Interviewer: The target is a DUF1059 domain-containing protein from Bradyrhizobium: MPSFKVRFIKTVCDDTGGEHRACQAAFKVDAASLSAAAQQAETHFCRQKSVSDWTTYADVLELRTLPA

The starting binder is a nanobody, numbered sequentially along its chain: DVQLVESGGGLVQPGGSLRLSCAASGFIFRDYTMSWFRQAPGKEREFIGAIIWGDTGPKYAVSEKGRFTISRDNSKNTLYLQMNSLRPEDTAVYYCAALSGDSLSRKPRIYDYWGQGTLVTVSS

The predicted pose of the binder on its target:
Amino acid sequence: MPSFKVRFIKTVCDDTGGEHRACQAAFKVDAASLSAAAQQAETHFCRQKSVSDWTTYADVLELRTLPA
Amino acid sequence: DVQLVESGGGLVQPGGSLRLSCAASGFIFRDYTMSWFRQAPGKEREFIGAIIWGDTGPKYAVSEKGRFTISRDNSKNTLYLQMNSLRPEDTAVYYCAALSGDSLSRKPRIYDYWGQGTLVTVSS
Repeated sequence: MPSFKVRFIKTVCDDTGGEHRACQAAFKVDAASLSAAAQQAETHFCRQKSVSDWTTYADVLELRTLPA
Repeated sequence: DVQLVESGGGLVQPGGSLRLSCAASGFIFRDYTMSWFRQAPGKEREFIGAIIWGDTGPKYAVSEKGRFTISRDNSKNTLYLQMNSLRPEDTAVYYCAALSGDSLSRKPRIYDYWGQGTLVTVSS
């Protein structure tokens, strides 16, 4: 079963008004495909943040296949 | 130059089917996450679903409860949307969009490239 790292990223402002990308959460997911991994990670993220839609707290999912 | 060109829109009766195509050029198609969005009059663009880079089958859809199927053909640089059991509320301009790299988003502002759209009207 392939493993994936899924990161939820949001652009945020720092204390000085600067802008940067912040990782809101990261998950290691065992799944048959990238699409399945994304769906599982979204479910975990929504549960963790108590929201119905992960886009409330993040802009982008980044996905990587992990070495076997 | 990057181009995405949607086609296959038109007038269809409720309960009917349409298949939309998005022909892509100007980038390495299989390296991009490809997505469909739609925008009904007076509404924001709505994410329909995506196929993540490297994949060739329907992978990720967040709406429509199985009425819509997304697929891609990397040999033809073409993304498809099969729409079945169409309803009047499916009336919208349908857009394809491309996002480079190993990323996925439901937010329109994140995507790098957009097509001009194809109109689908579902009406008796």

Where do they meet?

Designer: All structures and outcomes here are computed, with no experimental support. The binder's CDR3 runs along a target strand, making backbone hydrogen bonds to target L61 and L63 and salt bridges to target D59. CDR2 rests against the target helix carrying L34 and S35. This design is our initial reference.

Interviewer: What happens with I to T at position 52 and D to I at position 55?

Designer: The candidate underperforms badly in silico. In the reference, binder I52 lies against target L34, while D55 grazes target L34 and S35. The candidate has no reliable placement, so contacts cannot apportion blame between these CDR2 substitutions.

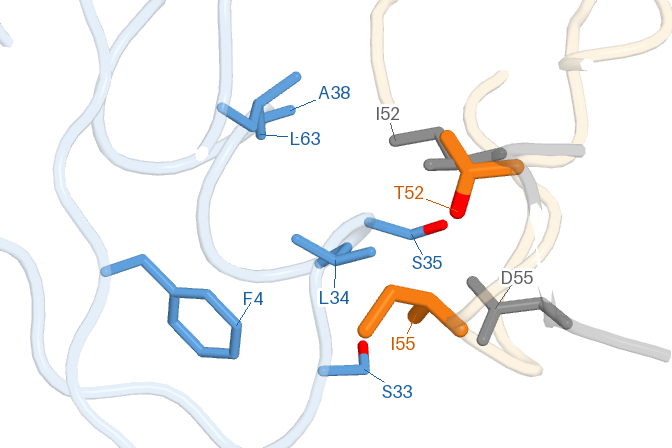
I to T at position 52 and D to I at position 55, overlaid on the reference pose near target L34 and S35, with old side chains gray, new ones orange and target residues blue. These views use one predicted model apiece and draw its polar contacts as dashes; the description keeps to bonds found in a majority of the models.

Interviewer: And D to N at position 55 with L to F at position 104?

Designer: The pair is predicted to weaken binding. Binder L104, in CDR3, normally nestles against target L61 and bonds to its backbone. Added bulk there or the lost charge at 55 could matter, but the new pose is uncertain.

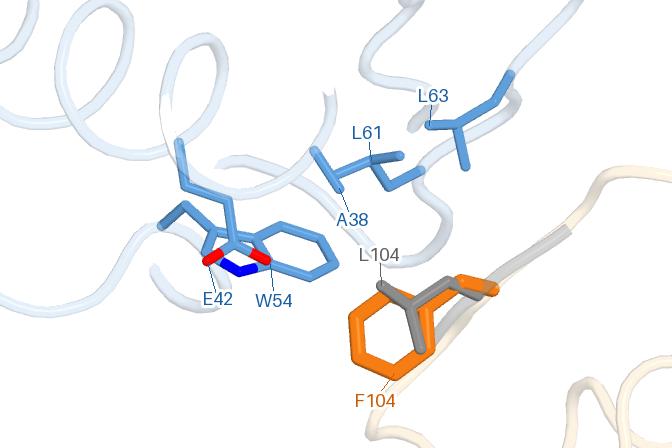
L to F at position 104, near target W54 and L61.

Interviewer: What about K to S at position 107 and R to N at position 109?

Designer: The modelled interface deteriorates. Both original CDR3 residues form salt bridges with target D59. Neutral replacements cannot, a plausible cause, though no dependable pose emerges.

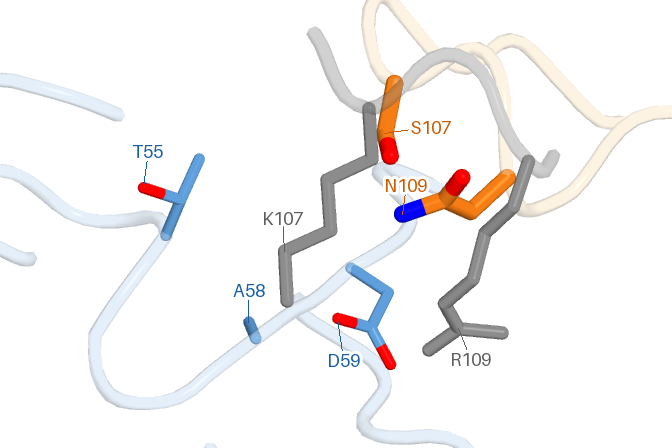
K to S at position 107 and R to N at position 109, near target D59.

Interviewer: How about L to D at position 104 with R to P at position 109?

Designer: That is computed to be strongly unfavorable. The placement is unresolved, but aspartate would bring charge beside the target's nonpolar L61, and proline gives up a salt bridge to target D59 while constraining the loop.

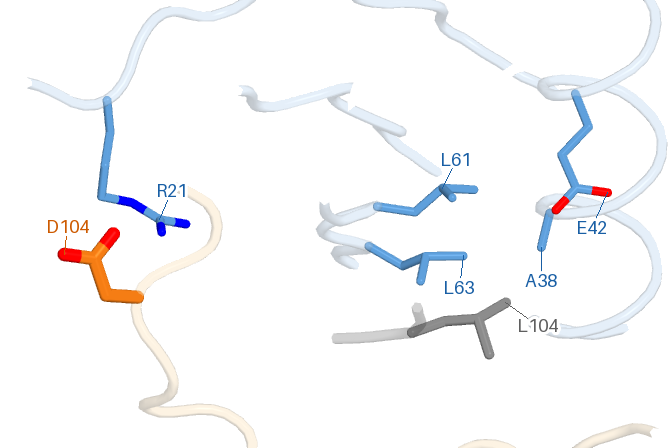
L to D at position 104, overlaid on the reference pose near target L61 and L63.

Interviewer: And L to Y at position 104 with R to K at position 109?

Designer: Predicted binding is about level, so the reference stays. Tyrosine keeps the backbone bond and contacts target W54 and L61, while lysine only brushes target D59. Binder D55 gains a hydrogen bond to target S35, and binder Y60 loses target E42, so gains may offset losses.

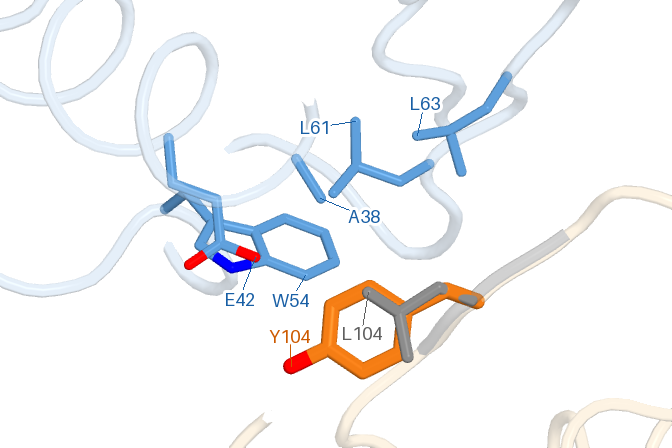
L to Y at position 104, near target W54 and L61.

Interviewer: What does G to N at position 57 do?

Designer: It outperforms the reference in silico and is carried forward. This CDR2 glycine has no lasting contact, and asparagine merely skims target S33 and S35, so the benefit is probably indirect. Binder D55 gains a hydrogen bond to the target's S35 backbone, and binder K59 engages target A38 and Q39. Meanwhile, binder Y60 releases target E42, and binder R106 releases target D53.

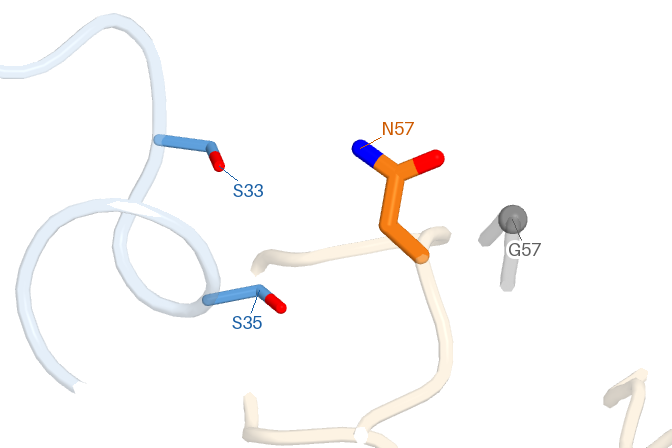
G to N at position 57, near target S33 and S35.

Interviewer: From there, D to L at position 55 and L to Y at position 104?

Designer: The modelled interface deteriorates sharply. The original residues hydrogen-bond to the backbone of target S35 and L61, respectively, and the candidate finds no convincing pose. Since tyrosine at 104 is tolerated in an earlier pairing, suspicion falls on leucine, whose side chain cannot hydrogen-bond.

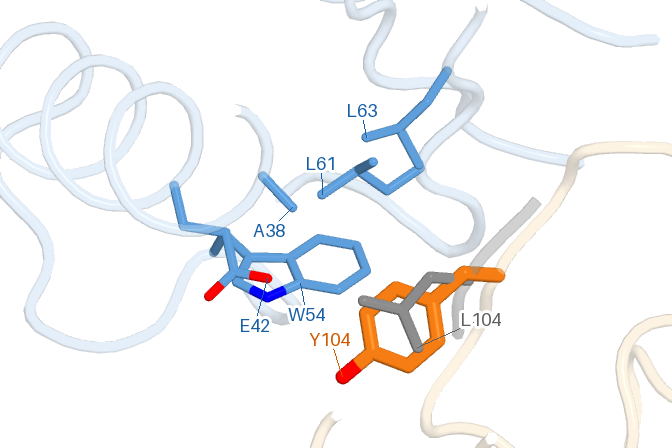
L to Y at position 104, near target L61 and L63.

Interviewer: What of N to D at position 57 with L to I at position 104?

Designer: The prediction hardly moves, and neither is kept. Binder residue 57 stays peripheral, while isoleucine preserves the backbone bond to target L61 and touches target L63. On the target helix, binder Y60 gains contacts as K59 loses them, perhaps an even trade.

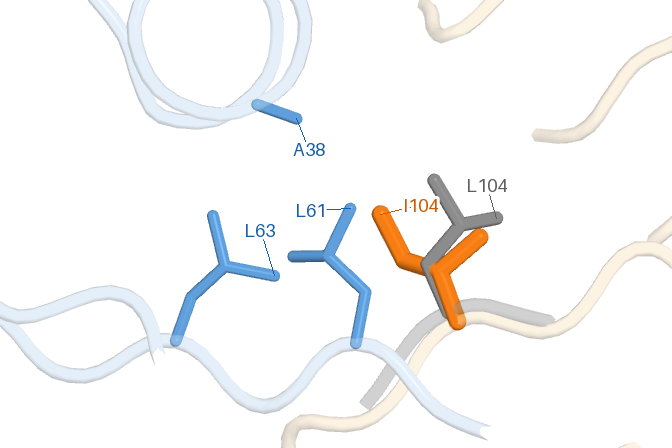
L to I at position 104, near target L61 and L63.

Interviewer: And D to Y at position 55 alone?

Designer: It is predicted to weaken binding greatly. Aspartate's hydrogen bond to the target's S35 backbone gives way to an uncertain pose. This isolates position 55 and suggests that a small, charged acceptor suits that part of the helix much better than a bulky ring.

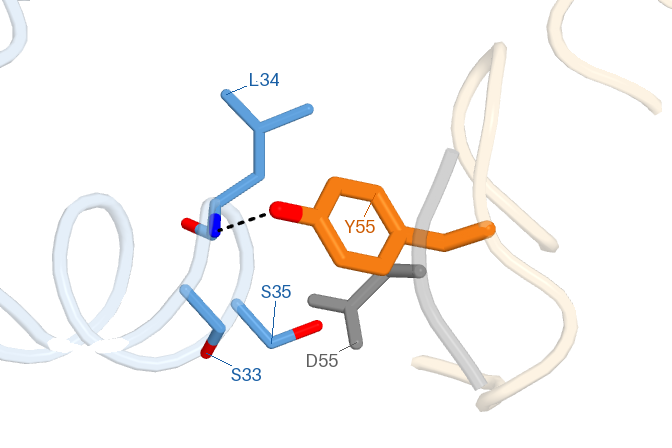
D to Y at position 55, near target S33, L34 and S35.

Interviewer: How does D to N at position 102 fare with K to S at position 107?

Designer: It underperforms in silico. Asparagine retains CDR3's backbone bond to target L63. Serine, however, loses lysine's hold on target T55 and D59, the likelier cause. Binder W53 also slips from target L34.

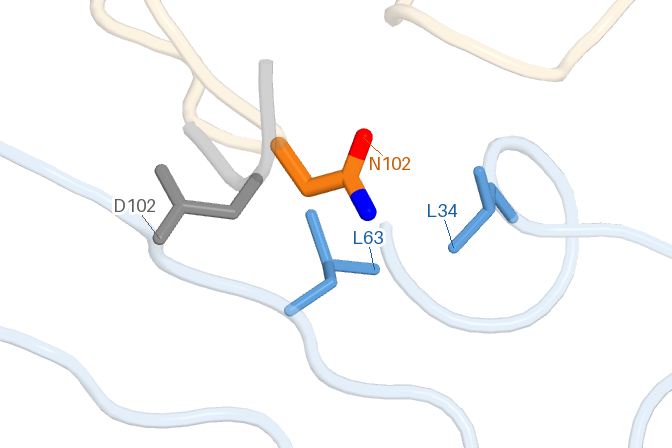
D to N at position 102, near target L34 and L63.

Interviewer: What about D to I at position 55 with L to Y at position 104?

Designer: The combination is computed to be highly unfavorable. No trustworthy pose shows what becomes of the bonds to target S35 and L61, but isoleucine cannot supply aspartate's side-chain hydrogen bond, which fits the pattern at 55.

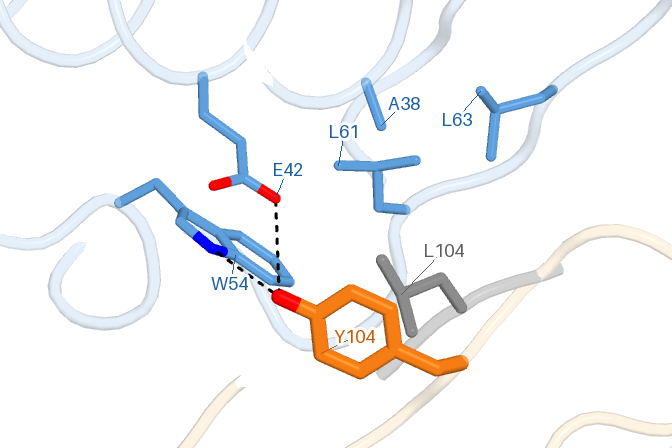
L to Y at position 104, near target A38, W54 and L61.

Interviewer: And S to M at position 103?

Designer: It is essentially neutral in silico and is not retained. This CDR3 serine lightly touches target V60, L61 and E62. Methionine settles against V60, and binder I52 reaches target L63, yet the extra contact brings no evident advantage.

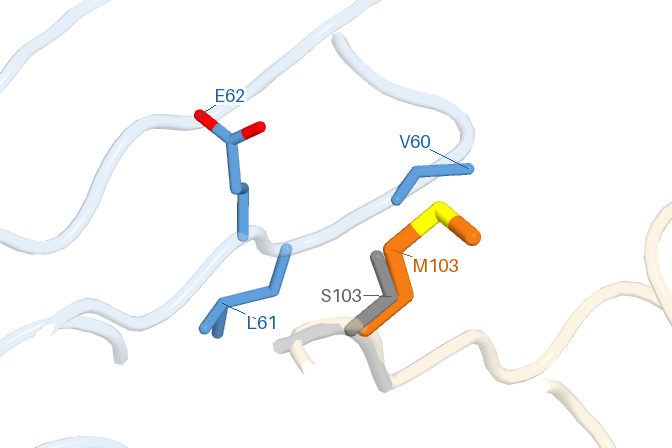
S to M at position 103, near target V60, L61 and E62.

Interviewer: What follows from D to L at position 102 and R to P at position 106?

Designer: The modelled interface improves, making this the reference. Leucine keeps the backbone bond and adds nonpolar contact with target L34 and L63. Proline forfeits arginine's salt bridge to target E42 but still sits against target W54 and T55. Binder S103 and L104 gain contact with the strand, while W53 loosens from target L34. A snugger CDR3 may be responsible, though neither substitution is isolated.

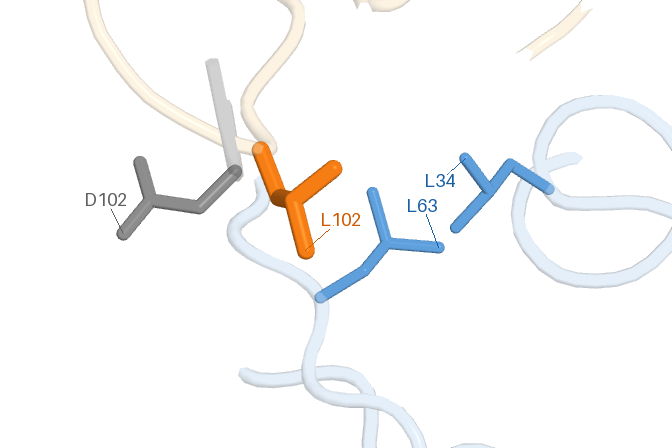
D to L at position 102, near target L34 and L63.

Interviewer: Then W to A at position 53 with L to S at position 102?

Designer: Together they are predicted to strengthen binding greatly, and both join the reference. Alanine, like tryptophan, only grazes target L34. Serine keeps the backbone bond and contact with target L63 but loses L34. Binder D55 also loses a bond to the target's L34 backbone. These contacts do not explain the gain.

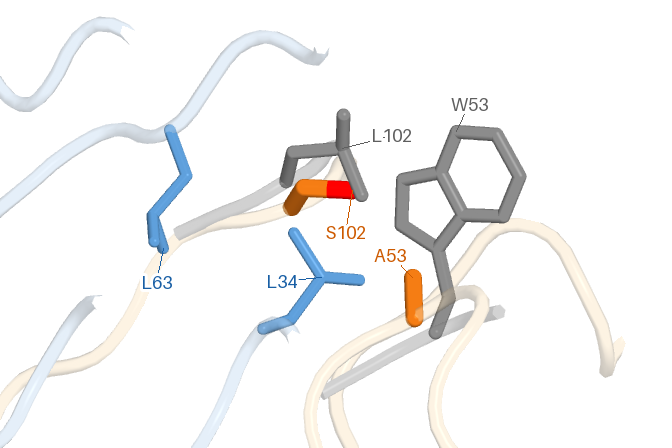
W to A at position 53 and L to S at position 102, near target L34 and L63.

Interviewer: What about K to S at position 107 by itself?

Designer: The candidate underperforms by a wide margin in silico. Despite lying near the target's positive K10, lysine bonds to the backbone of target T55 and A58 and forms a salt bridge with target D59. Serine makes no persistent contact, presumably lacking both reach and charge.

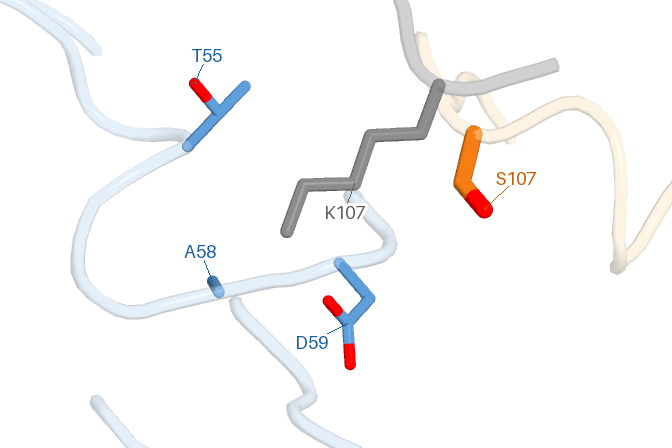
K to S at position 107, near target T55, A58 and D59.

Interviewer: And L to M at position 99 with S to M at position 105?

Designer: The modelled interface deteriorates severely. In the reference CDR3, L99 scarcely reaches target V60, while S105 rests on it and bonds to the target's D59 backbone. Methionine at 105 may crowd that spot and lose the bond, but the pose is uncertain and either substitution could contribute.

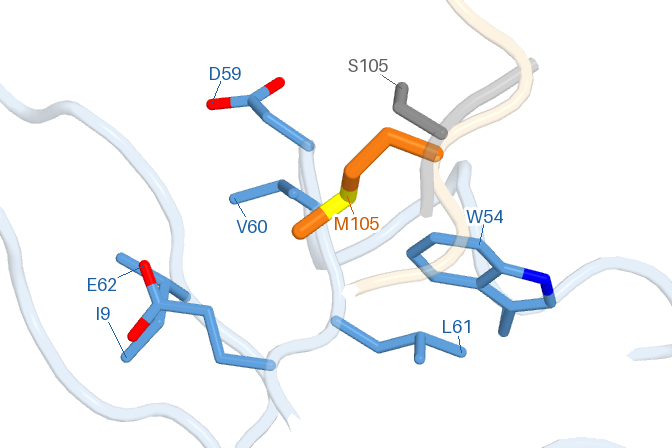
S to M at position 105, overlaid on the reference pose near target D59 and V60.

Interviewer: Which design comes out best overall?

Designer: The one carrying A53, N57, S102 and P106, which far outperforms the start in silico and has a confidently predicted interface: DVQLVESGGGLVQPGGSLRLSCAASGFIFRDYTMSWFRQAPGKEREFIGAIIAGDTNPKYAVSEKGRFTISRDNSKNTLYLQMNSLRPEDTAVYYCAALSGSSLSPKPRIYDYWGQGTLVTVSS

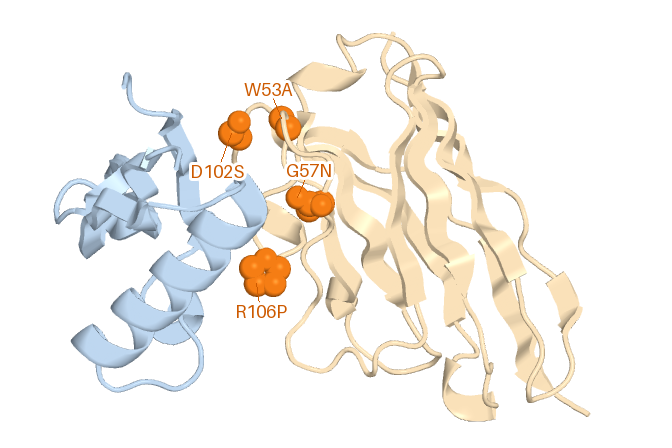
The final complex, with the target pale blue, the binder pale orange and side chains that differ from the start as orange spheres.

Interviewer: So what does this target want from a binder?

Designer: The predictions favor a CDR3 whose backbone pairs with target L63 and L61 through positions 102 and 104. Several side chains fit 102, and leucine, isoleucine or tyrosine can serve at 104. Alongside, they favor small, polar S105, P106 against target W54 and T55, I110 against target V60, and especially the long, positive K107 reaching target D59.

At the helix, they favor nonpolar I52 against target L34, D55 hydrogen-bonding to target S35, and K59 meeting target Q39 and E42. They argue against bulky or nonpolar residues at 55 and serine at 107. Paired substitutions also caution, less conclusively, against aspartate at 104 and methionine at 105.